# Editing a nanobody against a Leptospira protein

An aspartate on a helix stood out at this binding site, where side chains from all three of the starting nanobody's binding loops (CDRs) converged on it. It belonged to the target, a dinitrogenase iron-molybdenum cofactor biosynthesis domain-containing protein from Leptospira.

Target sequence: MPILVTIRPRHKINTKELQLFIKTENLTNISISKFQILFFAIDQQKQILIPEDRKTPELICSIEKKIQPNVIIKCHVGPFTYTNLWSSIQIQSISFTTEDQIRHVISEADLDDVTVWL

Starting nanobody: QVKLQESGGGLVQPGESLTLSCAVSVRIDSKTSVGWYRQAPGKQREMVASIRRSGRIIYLDSVKGRFTVSRDNTKNTVKLQMNSLKPEDTAIYYCNAVLFETIDRQPYWGQGTQVTVSS

The two are predicted to dock like this:
């Protein structure tokens, strides 16, 4: 697996506040860059939620700088406040660029192998 | 409502073994990731062992060769065999499951079972 992404929610589900702490470890033997993970917050009616002070639903964590092999970089999403309770968080995409300038997008089938929820 | 219940914790001496079991209230299958996590006093929760949907098994480095995770989909159970226990393994152990057959990808957690390894 090229990366391991660890996601630690700060708040319990079924609340109005959301904050995520994200760690990304480069498991390859080359540097990667332009790491991005995109989430949506979802309510119990399966509706995508938009934070109160935003117009769009996307929750994004981006790391522009290079991540050397076996290095862990941290980023942070939120805090956000919602009008409704969020019940789940859906990963929409994980992507990064390798040294050879190739952009990699983790497939739906592979998301489970590269992510750990804490 | 998905519910998970851990059992098999207890007080043991260093070098002894324990088997933890987790009963899952819904059917688990190859589209379900399951695992064991632990939290020691004053520390953050950490992954101990996880079976991914692909069948890949991930272990915390400090437990490799001593712990074995398995699941029995016919009994809806997940087990953690813990051998050669050390005092640093003392923690509350939680099982979890992630269901990928729906859009709900949040883990469901059990209440935990205490494992204490005395000196």
């Amino acid at each position: 697996m090229p990366i391991l992404v660890t996601i630690r929610p700060r708040h319990k589900i079924n609340t109005k506040e959301l904050q995520l702490f994200i760690k990304t470890e480069n498991l390859t033997n080359i540097s990667i860059s332009k790491f991005q993970i995109l989430f949506f917050a979802i309510d119990q009616q399966k509706q995508i939620l938009i934070p109160e002070d935003r117009k769009t639903p996307e929750l994004i964590c981006s790391i522009e700088k290079k991540i050397q092999p076996n290095v862990i970089i941290k980023c942070h999403v939120g805090p956000f406040t919602y009008t409704n309770l969020w019940s789940s968080i859906q990963i929409q995409s994980i992507s990064f660029t390798t040294e050879d300038q190739i952009r990699h997008v983790i497939s739906e089938a592979d998301l489970d192998d590269v992510t750990v929820w804490l | 409502q998905v519910k998970l219940q851990e059992s098999g914790g207890g007080l043991v001496q260093p070098g002894e073994s324990l088997t933890l079991s987790c009963a899952v209230s819904v059917r688990i299958d190859s589209k379900t990731s399951v695992g064991w996590y632990r939290q020691a006093p004053g520390k953050q929760r950490e992954m101990v062992a996880s079976i991914r949907r692909s069948g890949r098994i991930i272990y915390l480095d400090s437990v490799k060769g001593r712990f074995t995770v398995s699941r029995d989909n016919t009994k809806n159970t997940v087990k953690l065999q813990m051998n050669s226990l050390k005092p640093e393994d003392t923690a509350i152990y939680y099982c979890n499951a992630v269901l990928f057959e729906t859009i709900d990808r949040q883990p469901y957690w059990g209440q935990g079972t205490q494992v204490t390894v005395s000196s």

That aspartate, Asp112, formed an acidic patch with the target's Glu108 and Asp113. Nearby, the target's Val116, Trp117 and Leu118 offered a hydrophobic surface to the nanobody's framework and CDR3. Residues are numbered sequentially along each chain, without an antibody numbering scheme.

Every structure, and every verdict on whether binding rose, fell or held, was computed rather than measured. Each candidate was built from the baseline, the best design so far, and compared with it.

## 1. D104Q

Asp104 in CDR3, which rested against the target's Ser88, became glutamine. The edit was predicted to be helpful and entered the baseline.

Gln104 only grazed the target's Lys46 and Ser88, and the binder's Ile103 lost its contact with Lys46. These contacts did not explain the gain, though shedding a negative charge may have suited an acidic site.

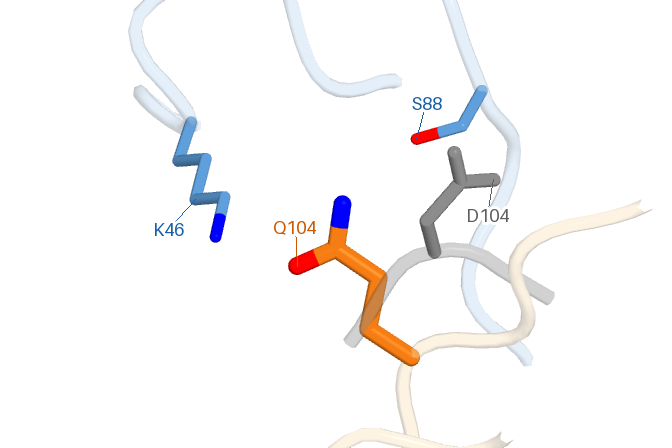
D104Q beside target Lys46 and Ser88, with the old side chain in gray, the new one in orange and target residues in blue. Here and below, any dashes link polar atoms that lie close in one sampled model; only those that persist from model to model count as bonds in the text.

## 2. Q104G

Glycine replaced the binder's Gln104, removing the side chain that brushed the target's Lys46 and Ser88. Predicted binding was about the same, so the baseline kept glutamine.

Gly104 lightly touched the target's Ser88 and Gln90, while the binder's Glu101 gained a salt bridge to Lys46. The glutamine side chain itself probably contributed little.

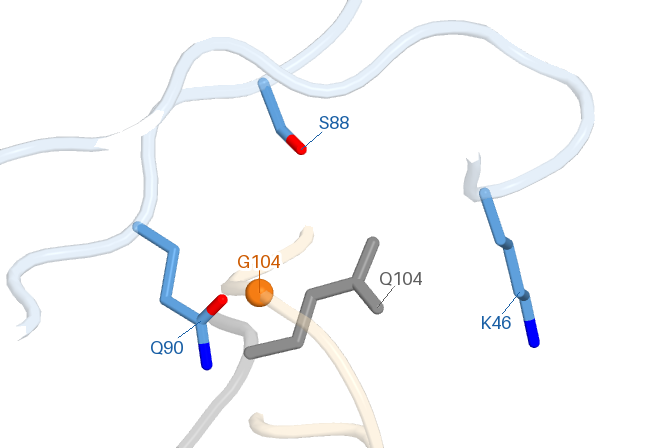
Q104G with target Lys46, Ser88 and Gln90.

## 3. S33A/S54P/R105K

This candidate altered every CDR. The binder's Ser33 and Ser54 had hydrogen-bonded to the target's Asp112 and Asp113, respectively, and its Arg105 had lain against target Trp117. Together the edits were expected to reduce affinity greatly, and none was kept.

No reliable bound structure emerged. Alanine and proline lack the hydroxyl that serine offers an aspartate, and proline also constrains the backbone, but the blame could not be assigned to any one edit.

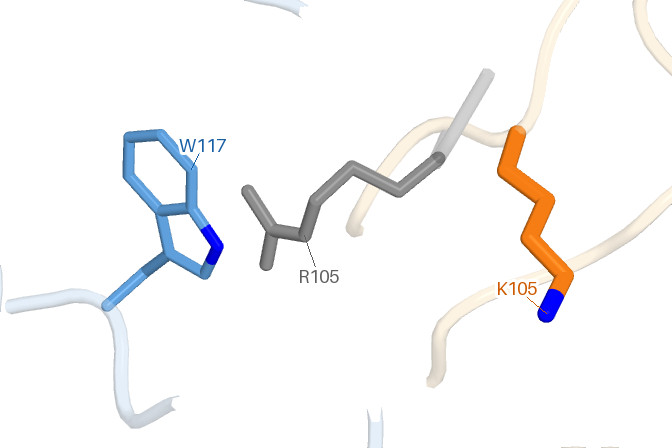
R105K near target Trp117, with the candidate laid onto the baseline's pose.

## 4. S54N

Ser54 in CDR2, the hydrogen-bond partner of the target's Asp113, was changed alone to asparagine. The result was a far poorer predicted binder, and serine stayed.

The candidate could not be placed confidently on the target. Asparagine can also donate hydrogen bonds, so the position may have depended on serine's small size and short reach.

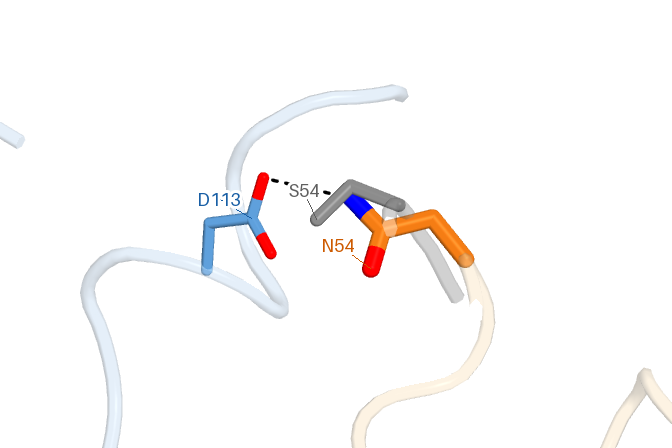
S54N beside target Asp113.

## 5. R105T

Threonine replaced Arg105 in CDR3, whose long side chain had leaned on the target's Trp117. The edit was predicted to be harmless but offered no advantage, leaving the baseline unchanged.

Thr105 met the target's Gln90 instead. The binder's Gln104 gained hydrogen bonds to target Thr115 and, backbone to backbone, Ile91, while its Gln106 bonded to the backbone of target Ser87. These additions may have offset the lost packing.

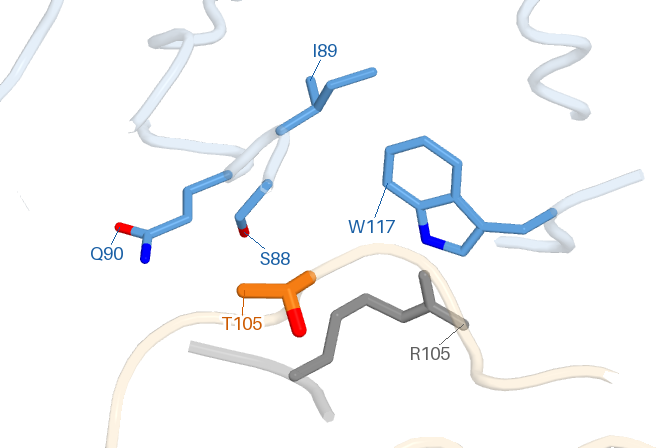
R105T among target Ser88, Ile89, Gln90 and Trp117.

## 6. R52K

Arg52 in CDR2 became lysine. The arginine had hydrogen-bonded to the backbone of the target's Asp112 and Thr115, pressed against Asp112 and Asp113, and formed a salt bridge with Asp112. This swap was expected to reduce affinity, and the baseline stood.

Lys52 kept the hydrogen bonds and packing but lacked the salt bridge, and the binder's Arg105 came away from target Trp117. In this setting, conserving the charge apparently did not suffice to conserve the ion pair.

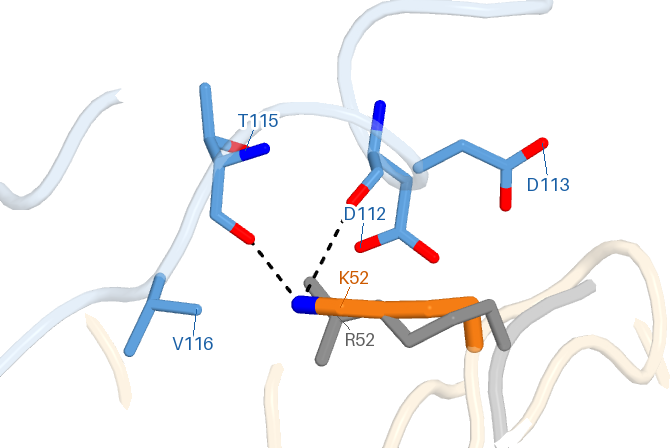
R52K with target Asp112, Asp113, Thr115 and Val116.

## 7. F100V

The ring of Phe100 in CDR3, which lay against the target's Asp112, gave way to valine. The edit was predicted to be very harmful and was dropped.

The modelled complex was too uncertain to read. A short, branched side chain probably could not fill the space the ring had occupied.

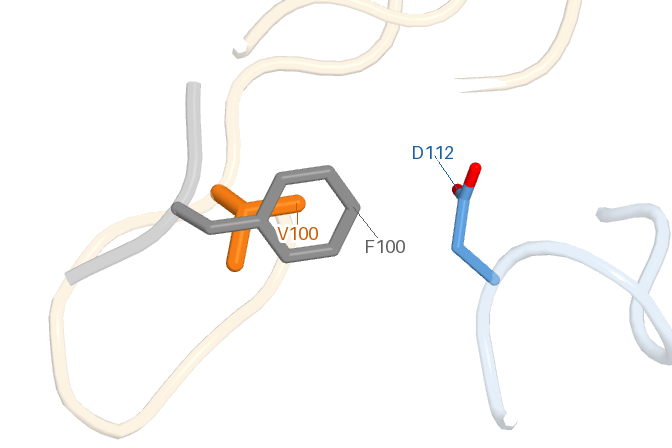
F100V next to target Asp112.

## 8. S54H/R56Y/I103F

Aromatic side chains replaced the binder's Ser54, Arg56 and Ile103. The serine had hydrogen-bonded to the target's Asp113, the arginine had touched its Met1, and the isoleucine its Gln90. Expected affinity fell sharply, and the candidate was discarded.

There was no dependable pose to inspect. Enlarging position 54 was a plausible cause, given S54N, although the other edits could have contributed.

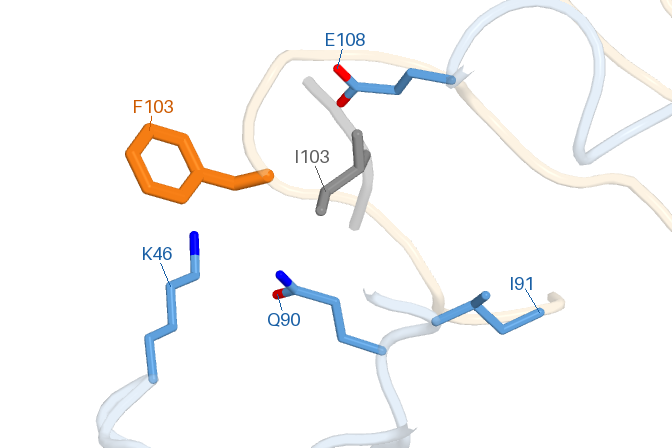
I103F near target Lys46, Gln90, Ile91 and Glu108, with the candidate superimposed on the baseline's pose.

## 9. P107Q

Pro107 in CDR3, which had no consistent target contact in the baseline, became glutamine. The candidate was neither a better nor a poorer predicted binder, and it was not adopted.

Gln107 just skimmed the target's Trp117, suggesting a peripheral position with room for either residue.

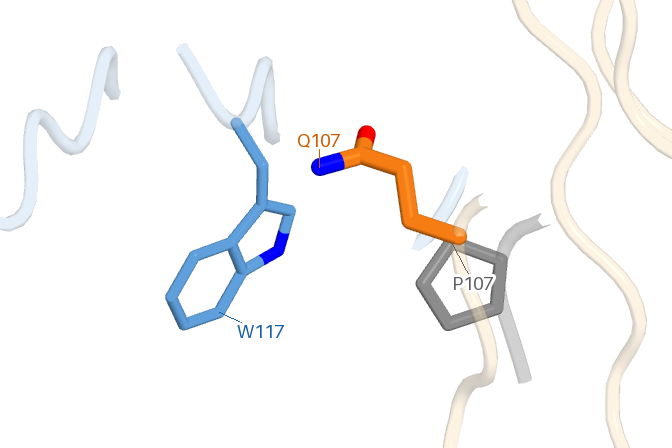
P107Q beside target Trp117.

## 10. R53S

Serine replaced Arg53 in CDR2, which had held the target's Asp112 through packing, a salt bridge and a hydrogen bond from its own backbone. The edit was predicted to be harmful, so arginine remained.

Ser53 preserved the backbone bond and packing and added a side-chain hydrogen bond to Asp112. However, the salt bridge disappeared, as did the contact between binder Arg105 and target Trp117. A neutral hydroxyl seemed an incomplete substitute for a positive charge at this acidic patch.

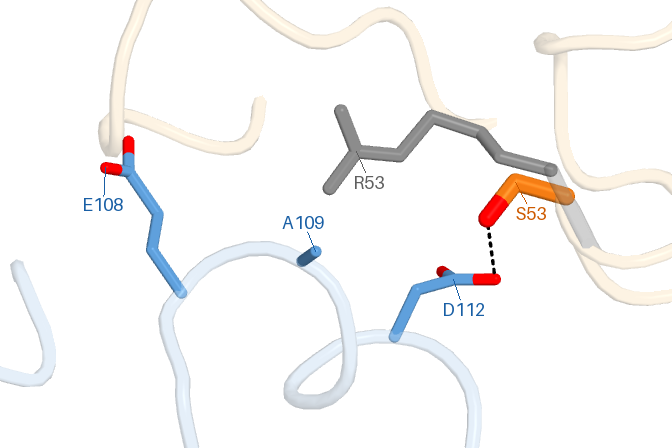
R53S with target Glu108, Ala109 and Asp112.

## 11. R52T

The binder's Arg52, with its salt bridge to target Asp112 and its bonds to the backbone of Asp112 and Thr115, became threonine. This made a much poorer predicted binder, which was set aside.

No convincing binding arrangement was found. Short and uncharged, threonine probably could not supply even the interactions that lysine had retained.

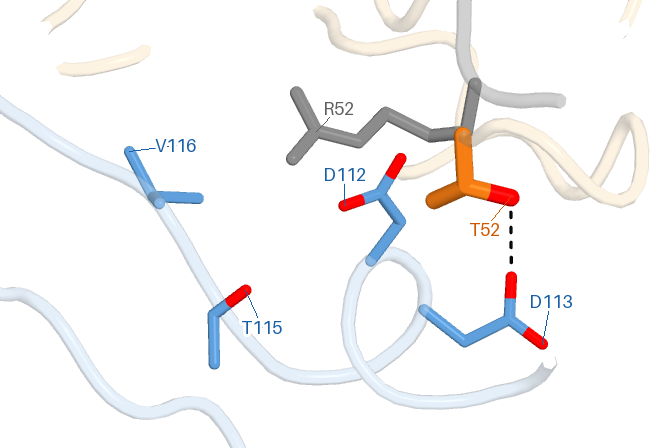
R52T facing target Asp112, Asp113, Thr115 and Val116.

## 12. R53H

Histidine took the place of the binder's Arg53, another salt-bridge partner of the target's Asp112. The edit was expected to reduce affinity severely and was not carried forward.

The nanobody's position on the target was uncertain. Histidine is mostly uncharged at neutral pH, so it may have shared serine's lack of charge while adding a ring that was harder to accommodate.

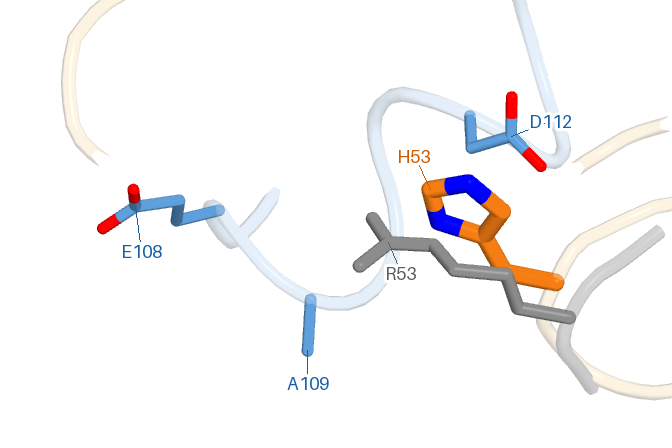
R53H near target Glu108, Ala109 and Asp112.

## 13. F100L

Leucine was substituted for the binder's Phe100, which sat against the target's Asp112. Predicted affinity declined, and the baseline kept phenylalanine.

Leu100 made only glancing contact with Asp112. It fared less badly than the smaller valine, which suggested that the position needed bulk, perhaps a flat ring, beyond simple hydrophobicity.

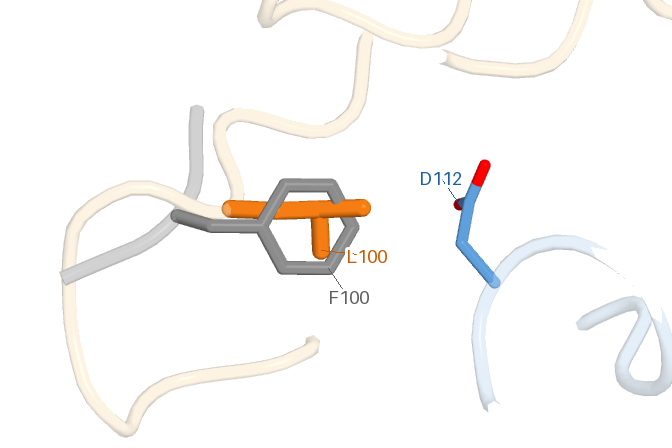
F100L beside target Asp112.

## 14. F100W/I103L/P107Q

Three CDR3 edits came together. The binder's Phe100 had contacted target Asp112, its Ile103 had contacted target Gln90, and its Pro107 had no steady partner. The combination was expected to enhance affinity and became the baseline.

Trp100 lay against the target's Leu111 and Asp112 and hydrogen-bonded to the latter. Leu103 reached target Glu108 as well as Gln90, while Gln107 brushed Trp117. The binder's Arg53 also gained a hydrogen bond to the backbone of target Glu108, and the backbone of its Arg105 bonded to target Ser88.

A benefit from tryptophan's larger ring would fit the trend from valine through leucine to phenylalanine, and P107Q alone had been neutral. Still, neither F100W nor I103L was tested separately, so the credit belonged to the set.

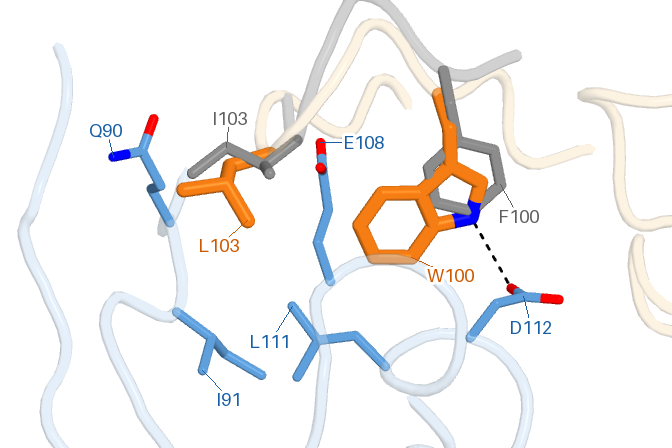
I103L and F100W among target Gln90, Ile91, Glu108, Leu111 and Asp112.

## 15. R52K

Lysine replaced the binder's Arg52 on the updated baseline, where the arginine still paired with target Asp112 and bonded to the backbone of Asp112 and Thr115. The edit was predicted to be helpful and was kept.

Lys52 held both the backbone bonds and, this time, the salt bridge, and it added packing against target Asp113. The binder's Arg53 also regained a salt bridge to Asp112. The altered CDR3 may have let these positive side chains settle differently around the aspartate. The contrast with candidate 6 showed that an edit's effect can reverse when other positions change.

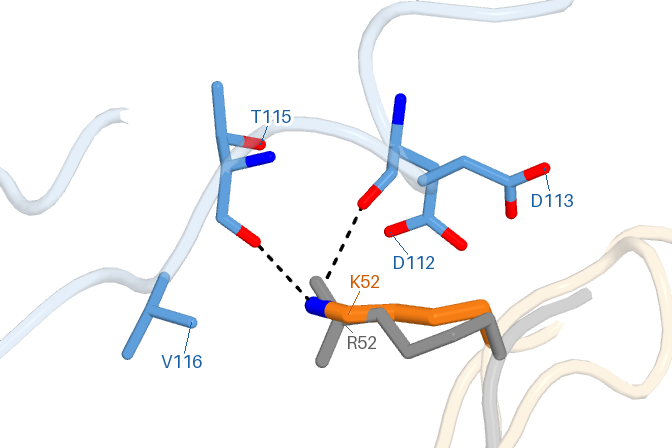
R52K alongside target Asp112, Asp113, Thr115 and Val116.

## 16. Q104T

Gln104 in CDR3, by then in faint contact with the target's Lys46 and Gln90, became threonine. The candidate was a poorer predicted binder, so glutamine stayed.

Thr104 settled against target Lys46, which also formed a salt bridge with the binder's Glu101. Meanwhile, binder Leu103 lost its hold on target Gln90 and Glu108. Threonine's branching near the backbone may have shifted the loop, trading useful packing for less valuable contacts.

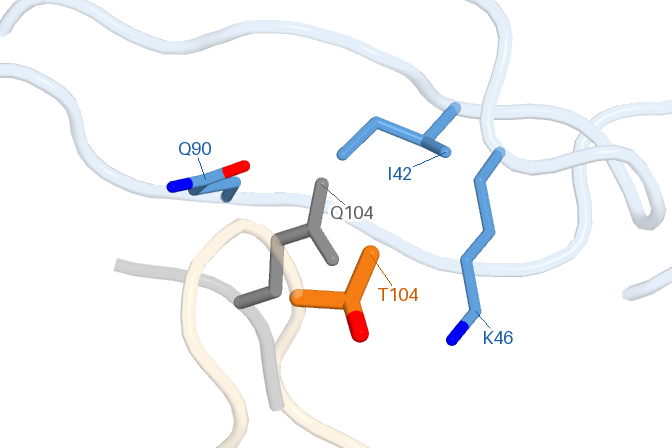
Q104T with target Ile42, Lys46 and Gln90.

## 17. T102G

Glycine replaced Thr102 in CDR3, which scarcely reached the target's Glu108. The edit was expected to enhance affinity and joined the baseline.

Gly102 touched Glu108 just as lightly, but the binder's neighboring Leu103 gained packing against target Gln92. Glycine's backbone freedom probably helped the leucine seat itself.

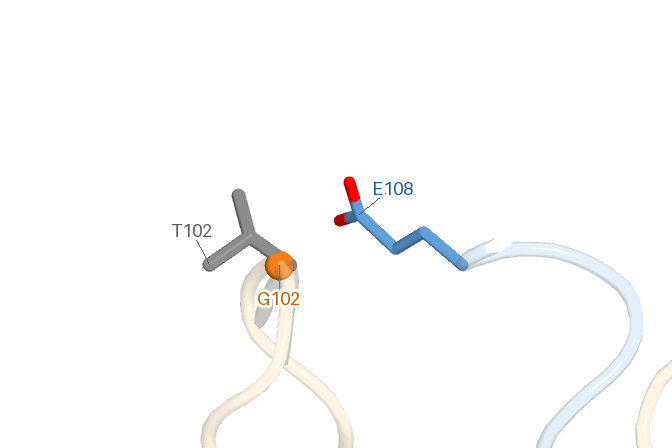
T102G near target Glu108.

## The resulting design

Candidate 17 was the best overall. It carried R52K/F100W/T102G/I103L/D104Q/P107Q and was a far better predicted binder than the starting nanobody, with a confidently modelled interface.

Final sequence: QVKLQESGGGLVQPGESLTLSCAVSVRIDSKTSVGWYRQAPGKQREMVASIKRSGRIIYLDSVKGRFTVSRDNTKNTVKLQMNSLKPEDTAIYYCNAVLWEGLQRQQYWGQGTQVTVSS

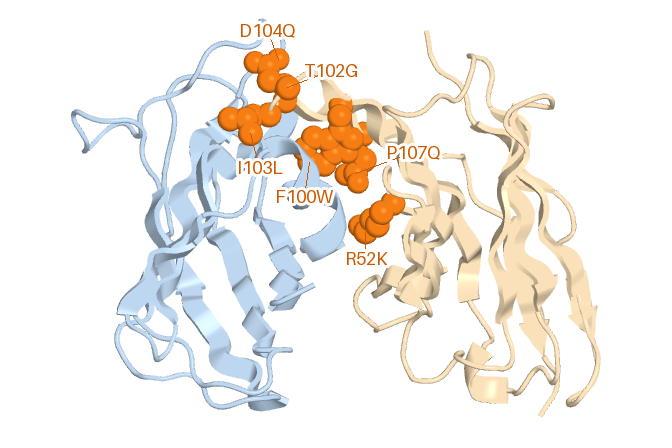
The final complex, with the target in pale blue, the binder in pale orange and the side chains that differ from the start as orange spheres.

## What this target wanted from a binder

The predictions favored surrounding the target's Asp112 and Asp113 with positive charges and small hydrogen-bond donors. On the binder, that meant arginine at 53 and a long cationic side chain at 52, with lysine preferred only after the CDR3 edits of candidate 14. Ser33 and Ser54 supplied the hydroxyls, although Ser33 was never edited alone.

In CDR3, they favored a large aromatic residue at 100 against target Asp112, and leucine at 103 against target Gln90, Gln92 and Glu108, with a flexible glycine at 102. Binder positions 105 and 107 tolerated the single edits tried, and 104 accepted glutamine or glycine. The framework's Tyr37, Gln44, Arg45 and Met47 engaged the target's Arg8 and Val116 to Leu118, but their preferences went untested.

The predictions argued against enlarging the binder's Ser54, removing the charge at 52 or 53, shrinking the side chain at 100, or placing threonine at 104, where new contacts came at the expense of Leu103's packing.